Minibinder variants against a PH domain-containing protein

The target is a PH domain-containing protein from Neognathae.

Target sequence, possibly a single domain: MEKKTILEELLLKKSQQKKKISPINYKKRLFVLTKANLSYYEYDKGKKGSKRGSIEIEKIRCVETVNLEESTPPARQYPFQIVYKGGLLYVYATSEESRERWLAALHKGNTIPLCTKIFK

Starting minibinder: PSEEMLEFAEDIKDAHKDKGGDKDYLARFLLKAMSTLSKSERENPNPPEAERQENEAYRSMINSALSEVKKSPSAEEIERFLDDMLRAL

Co-folded model of the target and the binder:
């Protein structure tokens, strides 16, 4: 298995809480892309912590820029989404250039199918 | 513990830190969380056993943090309590 890090960045991720018990909707995560996986980790005081999730690259269905109503604050101005078998992840890049880098890296790492009108 | 539970424990800690240790803010955060949990339980009164256990874990965590706040400790003492709580998960 290829474990070389292709891209690594501290990004903001939308909370995956189903019940919305907490009003905090966003979490900082260190995102690490390898050839096989997109993983994200706790990040506190400059240190990578526990892995919080991992998505196999071959299971990614779509990666695209999105418009979200909560995109006004500076930390949330560059959203994109990752649609995969099993779920959906909203991520906020740190800049337009950062977003372009992530989209390009994720598209290059896999042949990404069309985001709309998924065929059976 | 689930990733959602760990995220919630992180949220409690972040709510305290992000407001500079404001105890009133933390108490309001926790009471809102309890209100939301209670609403969820009213809307789904017969959940699967795993969900019931998770709801009780949320309630226990909220109540523990509220109890600590009511003891009127310093902001730093609350921070240590919350760190210990997250670590115990």
């Amino acid at each position: 298995m290829e474990k070389k890090t292709i891209l690594e960045e501290l990004l903001l991720k939308k909370s995956q809480q189903k019940k919305k018990i907490s009003p905090i909707n966003y979490k900082k995560r260190l995102f690490v892309l390898t050839k096989a996986n997109l993983s994200y980790y706790e990040y506190d005081k400059g240190k990578k912590g526990s892995k919080r999730g991992s998505i196999e690259i071959e299971k990614i269905r779509c990666v695209e820029t999105v418009n979200l109503e909560e995109s006004t604050p500076p930390a949330r101005q560059y959203p994109f989404q990752i649609v995969y078998k099993g779920g959906l992840l909203y991520v906020y890049a740190t800049s337009e250039e950062s977003r372009e880098r992530w989209l390009a890296a994720l598209h290059k790492g896999n042949t990404i199918p069309l985001c709309t009108k998924i065929f059976k | 513990p689930s990733e959602e539970m760990l995220e919630f424990a992180e949220d409690i800690k972040d709510a305290h830190k992000d407001k500079g240790g404001d105890k009133d803010y933390l108490a309001r955060f926790l009471l809102k969380a309890m209100s939301t949990l209670s609403k969820s339980e009213r809307e789904n009164p017969n959940p699967p056993e795993a969900e019931r256990q998770e709801n009780e874990a949320y309630r226990s965590m909220i109540n523990s943090a509220l109890s600590e706040v009511k003891k009127s400790p310093s902001a730093e003492e609350i921070e240590r309590f919350l760190d210990d709580m997250l670590r115990a998960l």

All structures and binding effects here are computed predictions, and confirming them would take experiments.

1. Glu7Arg + Glu51Asp ranks far lower than the starting design, which remains the baseline. Binder Glu7, on helix 1, has a salt bridge to target Lys13 and a hydrogen bond to target Ser15, while binder Glu51, on helix 3, pairs with target Lys19. The variant has no reliable pose. Arginine beside a lysine plausibly causes repulsion, but the two swaps cannot be separated.

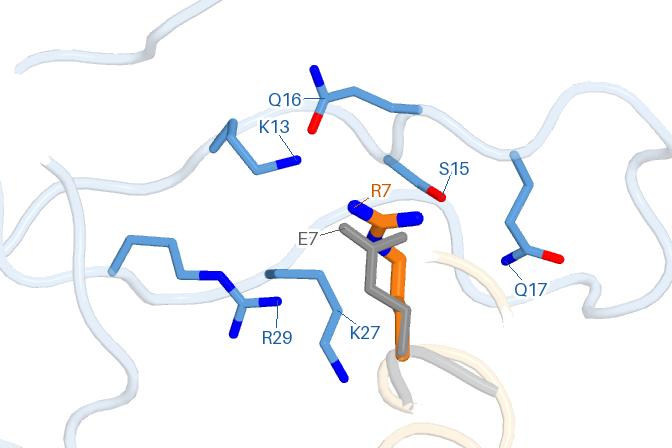
Glu7Arg overlaid on the earlier pose near target Lys13, Ser15 and Arg29, with the old side chain gray, the new one orange and target residues blue. These views use one predicted model apiece and draw its polar contacts as dashes; the text counts only contacts that most of the models share.

2. Glu10Tyr + Phe29Ile is predicted to be neutral, and the baseline stays. On helix 1, binder position 10 trades salt bridges with target Lys27, Arg29 and Arg52 for packing against Arg52. On helix 2, the isoleucine keeps target Pro23 but loses Ile24. The binder also shifts, moving its Glu7 from target Lys13 to Lys27, which may offset some of the lost charge pairing.

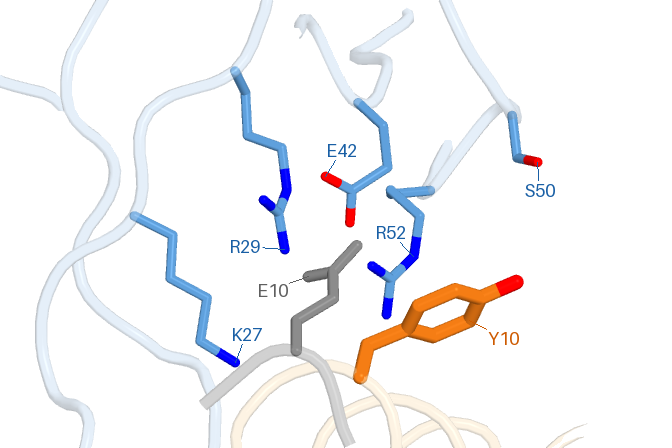
Glu10Tyr with target Lys27, Arg29, Glu42 and Arg52.

3. With Glu7Asp, predicted binding is stronger. The shorter acid keeps the salt bridge to target Lys13, adds one to Arg29, rests against Ser15 and hydrogen bonds to the backbone of Gln16. Holding the carboxylate closer to the helix seems to suit this basic patch, even though binder Asp11 and Phe29 shed some contacts. The swap enters the baseline.

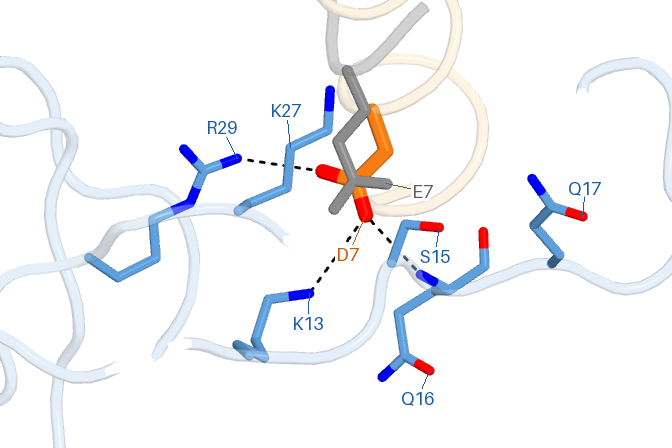
Glu7Asp with target Lys13, Ser15, Gln16 and Arg29.

4. Asp7Leu makes the design much less likely to bind, by the model, and is dropped. Leucine can form neither the salt bridges to target Lys13 and Arg29 nor the side-chain hydrogen bond to Gln16, and no dependable complex emerges. Together with the arginine variant, this suggests that binder position 7 needs negative charge.

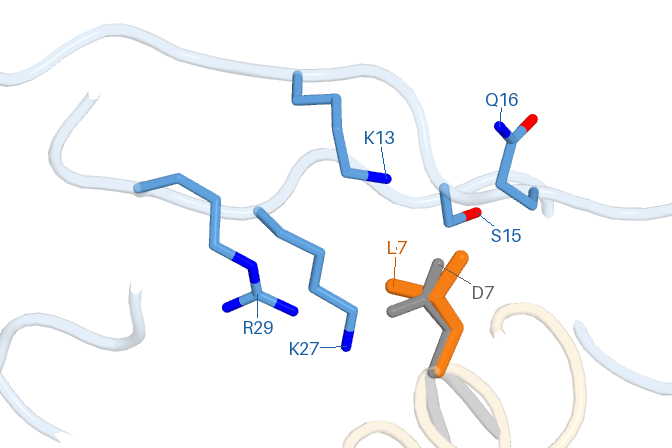
Asp7Leu overlaid on the earlier pose, with target Lys13, Gln16 and Arg29.

5. Ser40Val is predicted to be beneficial. Binder Ser40, on helix 2, only grazes target Lys19, whereas valine packs against this loop residue, and binder Glu54 gains a salt bridge to it. Lysine has a hydrocarbon stem and a charged tip, so a nonpolar neighbor and an acid probably serve it well together. The baseline now carries Asp7 and Val40.

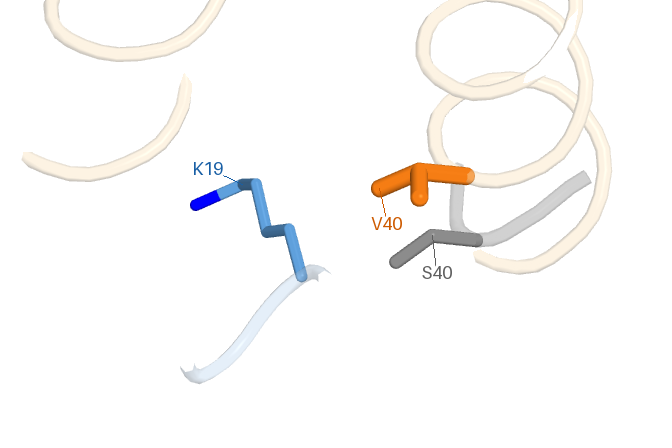
Ser40Val beside target Lys19.

6. Phe29Ile ranks lower and is not kept. Both side chains contact Pro23 in the target loop, so the local contacts do not explain the decline. Farther away, binder Glu3 leaves target Lys13 and Tyr40 for Arg52. The neutral result in step 2 involves a second swap and a different baseline, making this the cleaner comparison.

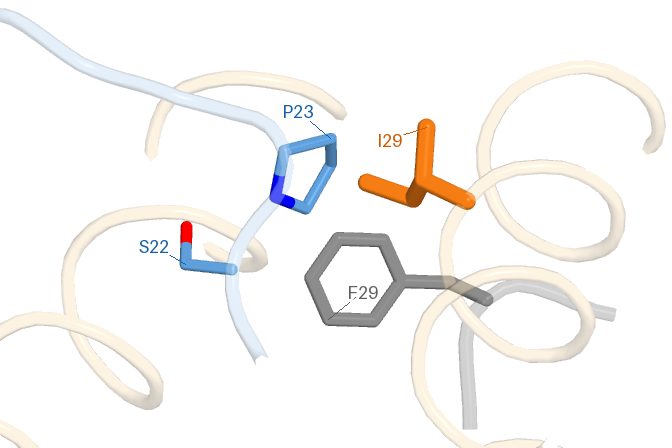
Phe29Ile beside target Ser22 and Pro23.

7. Tyr58Ser is expected to give a weaker binder. On helix 3, the tyrosine lies against target Ile21, which serine hardly reaches. Loss of hydrophobic cover for this loop residue is the likely cost, and new bonds from binder Glu4 to target Lys19 do not make up for it. The baseline is unchanged.

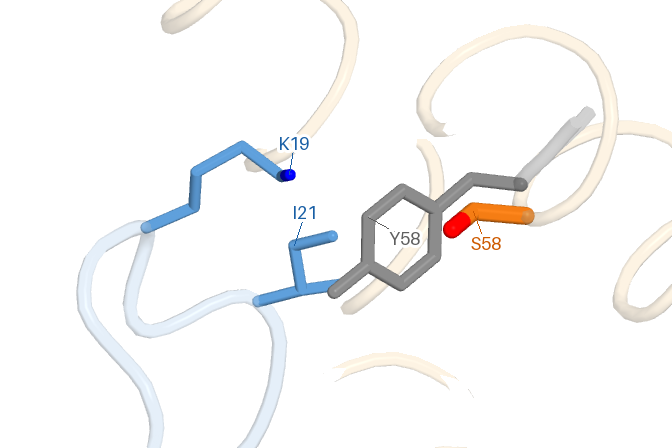
Tyr58Ser with target Lys19 and Ile21.

8. Glu10Asp is predicted to be deleterious, so the glutamate stays. Aspartate still pairs with target Arg29 and Arg52 but loses Lys27, and the backbone hydrogen bond between binder Leu6 and target Arg52 also goes. Since the charge is the same, reach appears to matter here: the shortening that helps at binder position 7 does not transfer one helical turn along.

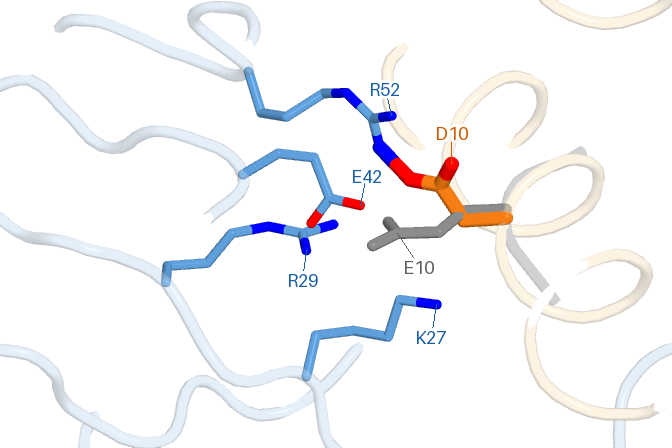
Glu10Asp among target Lys27, Arg29, Glu42 and Arg52.

9. With Glu10Arg, the design is far less likely to bind, by the model. The swap puts a positive charge where glutamate pairs with Lys27, Arg29 and Arg52 on the target's strands. Repulsion is a reasonable explanation, although there is no trustworthy pose to inspect. The baseline holds.

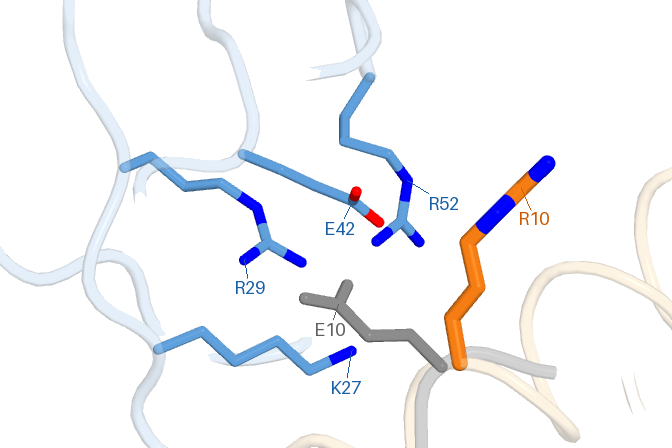
Glu10Arg overlaid on the earlier pose, with target Lys27, Arg29 and Arg52.

10. For Asp11Leu, predicted binding is much weaker, and the swap is discarded. Binder Asp11, on helix 1, hydrogen bonds to target Ser22 and forms a salt bridge with Lys27. Leucine touches target Ile24 and Lys27 but makes neither polar bond, and binder Asp14 loses its own bridge to that lysine. Nonpolar contact seems a poor substitute for an acid that engages both loop and strand.

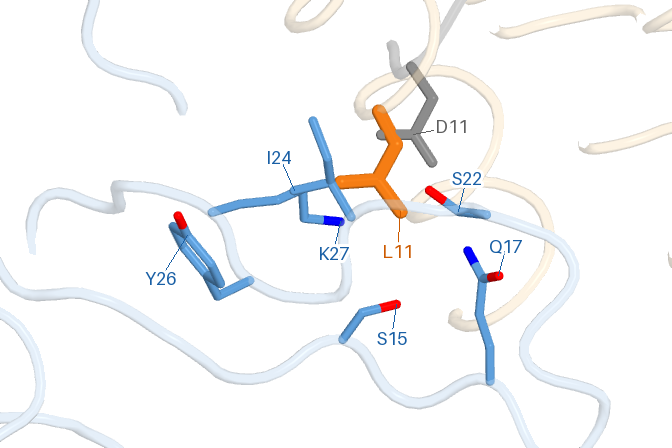
Asp11Leu with target Ser22, Ile24 and Lys27.

11. Glu3Asp ranks about level with the baseline and is not adopted. Near the start of helix 1, binder Glu3 contacts target Lys13 and Tyr40, while aspartate bonds to Arg52 instead. Binder Lys13 also gains a salt bridge to target Asp44. An acid here can apparently change basic partners at little cost.

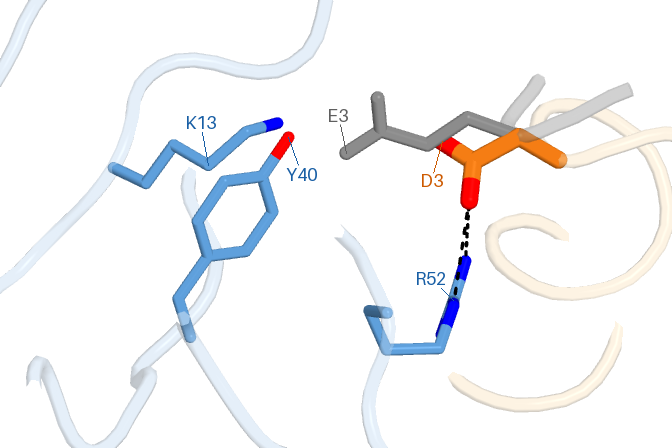
Glu3Asp with target Lys13, Tyr40 and Arg52.

12. Glu3Val + Asp11Tyr is predicted to be strongly deleterious, leaving the baseline in place. The pair removes the acids that bridge to target Lys13 and Lys27, and the variant cannot be placed on the target with confidence. Step 10 suggests that losing binder Asp11 could be enough, but the share of each swap is unknown.

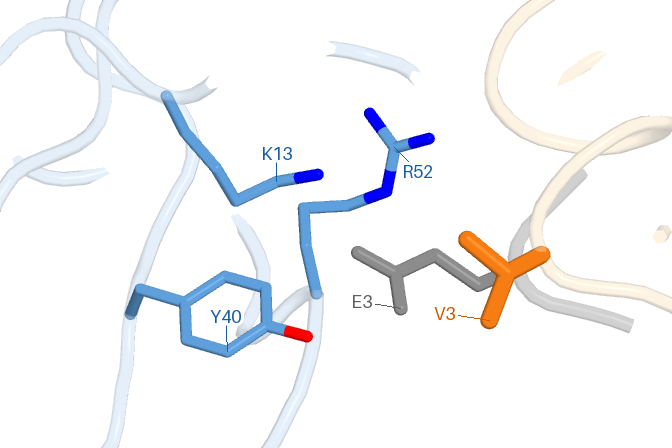
Glu3Val overlaid on the earlier pose, with target Lys13, Tyr40 and Arg52.

13. Thr36Tyr ranks lower and is set aside. Either residue, from helix 2, packs against target Ile21. With tyrosine, binder Asn55 and Tyr58 gain contacts to target Lys19, while binder Asp11 stops packing against target Ser22. The larger ring may disturb the seating of the loop, though the contacts give no clear cause.

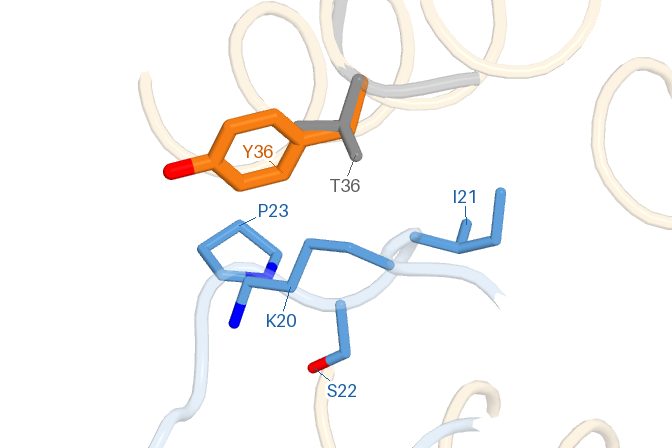
Thr36Tyr near target Ile21 and Ser22, with the old binder overlaid on the new pose.

14. Glu3Val + Glu4Asn is expected to be a much weaker binder and is not carried forward. Valine lies against target Gln16 in place of the bonds to Lys13 and Tyr40. Asparagine only brushes the target loop, losing glutamate's hydrogen bond to the Lys18 backbone. Binder Glu10 also loses its bridge to target Lys27. Removing two acids from helix 1 probably worsens its match to this basic surface, but neither swap is tested alone.

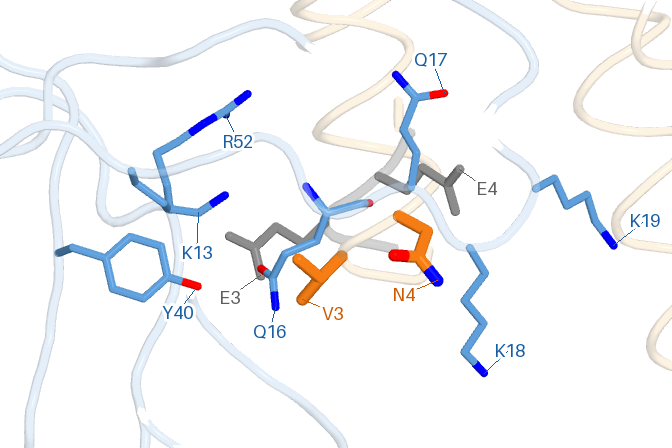
Glu3Val + Glu4Asn with target Lys13, Gln16, Gln17, Lys18 and Tyr40.

15. With Tyr58Leu + Leu86Arg, predicted binding is much stronger, and both swaps join the baseline. Binder Leu58 keeps the packing against target Ile21 and extends it to Lys19. On helix 4, binder Leu86 scarcely meets target Glu42, whereas arginine forms a salt bridge with it. That target acid lies close to binder Glu10, so the added positive charge may also ease their repulsion. Elsewhere, binder Lys13 pairs with target Asp44, and binder Glu3 moves to target Arg52. Either swap, or both, could account for the gain.

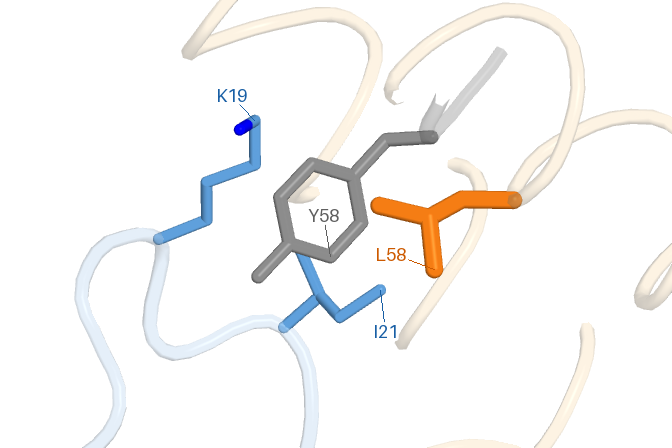
Tyr58Leu with target Lys19 and Ile21.

16. Glu10Thr ranks far lower, so the baseline stands. Binder Glu10 now pairs with target Arg29 and Arg52 and lies against Glu42, while threonine retains only a marginal contact with Glu42. The bridge from binder Lys13 to target Asp44 disappears too. Short and uncharged, threonine seems to offer neither glutamate's ion pairs nor the packing seen with tyrosine.

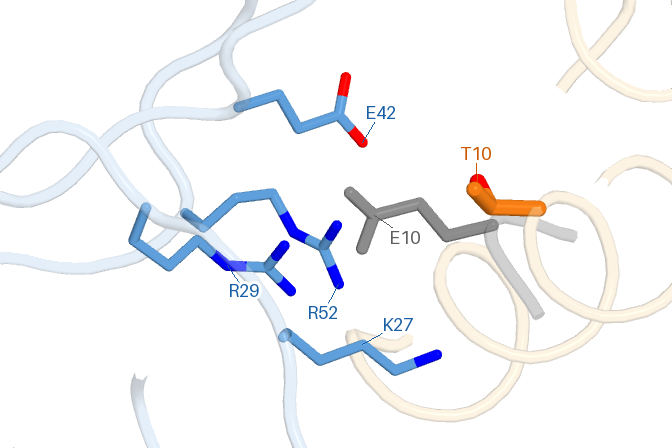
Glu10Thr with target Arg29, Glu42 and Arg52.

17. Ala33Leu + Arg86His is predicted to be deleterious and is dropped. On helix 2, leucine packs against target Ile21 and Ser22 where alanine makes little contact, but binder Phe8 loses its contact with that serine. Histidine, mostly uncharged at neutral pH, replaces the salt bridge to target Glu42 with a hydrogen bond. Crowding at the loop and the lost ion pair are both plausible causes.

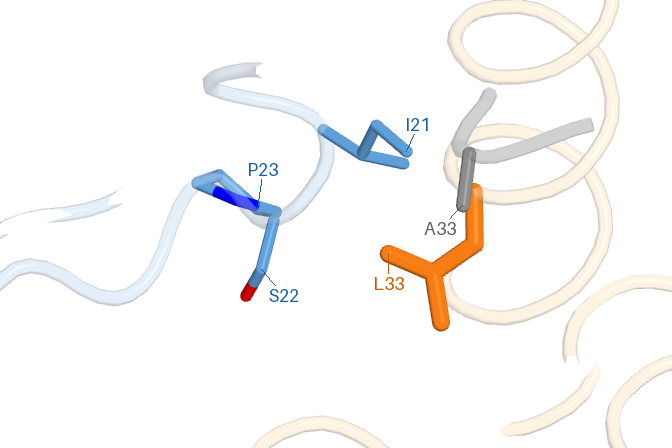
Ala33Leu beside target Ile21, Ser22 and Pro23.

18. For Leu6Phe + Glu10Asp, predicted binding is much weaker, and neither swap is kept. Binder Leu6, on helix 1, rests against target Arg52, but phenylalanine finds no lasting contact. Aspartate keeps the bridge to target Arg29 and touches Lys27, yet loses Arg52, as do binder Glu3 and Asp7. This broad loss of contact with one arginine may explain the drop. Glu10Asp alone ranks lower in step 8, so the phenylalanine's share is uncertain.

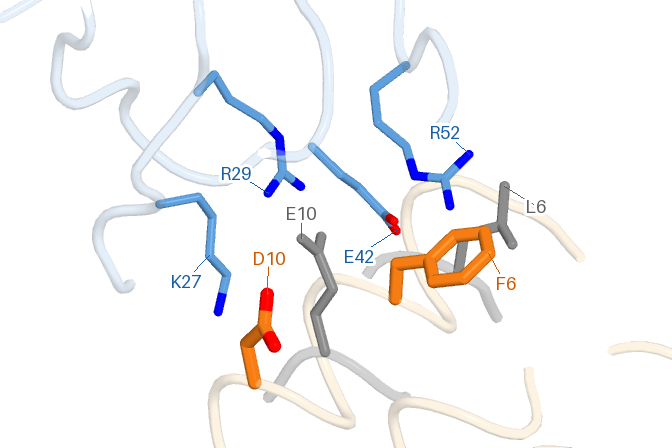
Leu6Phe + Glu10Asp with target Lys27, Arg29, Glu42 and Arg52.

The best design overall is the baseline from step 15. It carries Glu7Asp + Ser40Val + Tyr58Leu + Leu86Arg, ranks far higher than the start and has a confidently predicted interface.

Final sequence: PSEEMLDFAEDIKDAHKDKGGDKDYLARFLLKAMSTLSKVERENPNPPEAERQENEALRSMINSALSEVKKSPSAEEIERFLDDMRRAL

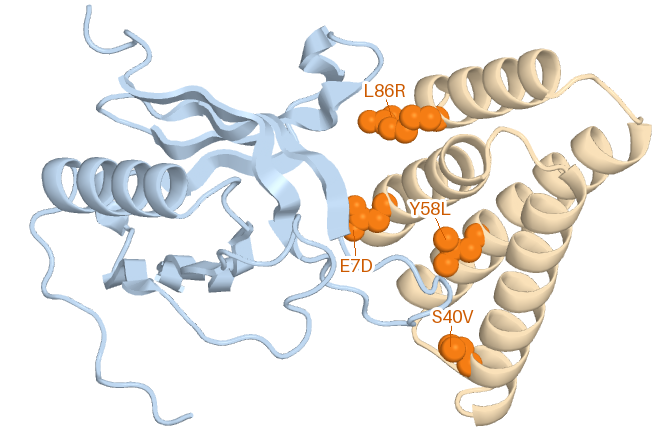
The whole final complex, with the target pale blue, the binder pale orange and side chains that differ from the start as orange spheres.

The predictions favor a binder with an acidic helix 1 facing target Lys27, Arg29 and Arg52. That means a short aspartate at binder position 7, a longer glutamate at 10, and an aspartate at 11 that also bonds to target Ser22. Binder position 3 accepts either acid, while Glu4 and Leu6 of the binder add contacts to the target's loop backbone and Arg52, respectively.

Around the target loop from Lys19 to Ile24, the predictions favor largely nonpolar packing from binder Phe8, Phe29, Thr36, Leu37, Val40 and Leu58, with binder Glu54 meeting the charge of target Lys19. The target's acidic Glu42 and Asp44 are matched by binder Arg86 and Lys13, although Arg86 is only introduced together with Leu58.

The changes to avoid, by the model, are positive charge in the center of the binder's acidic face, leucine at 7 or 11, short side chains at 10, and removing the acids at 3 and 4 together. On the face that meets the loop, isoleucine at 29, a bulky tyrosine at 36 and a small polar serine at 58 each weaken predicted binding when introduced alone.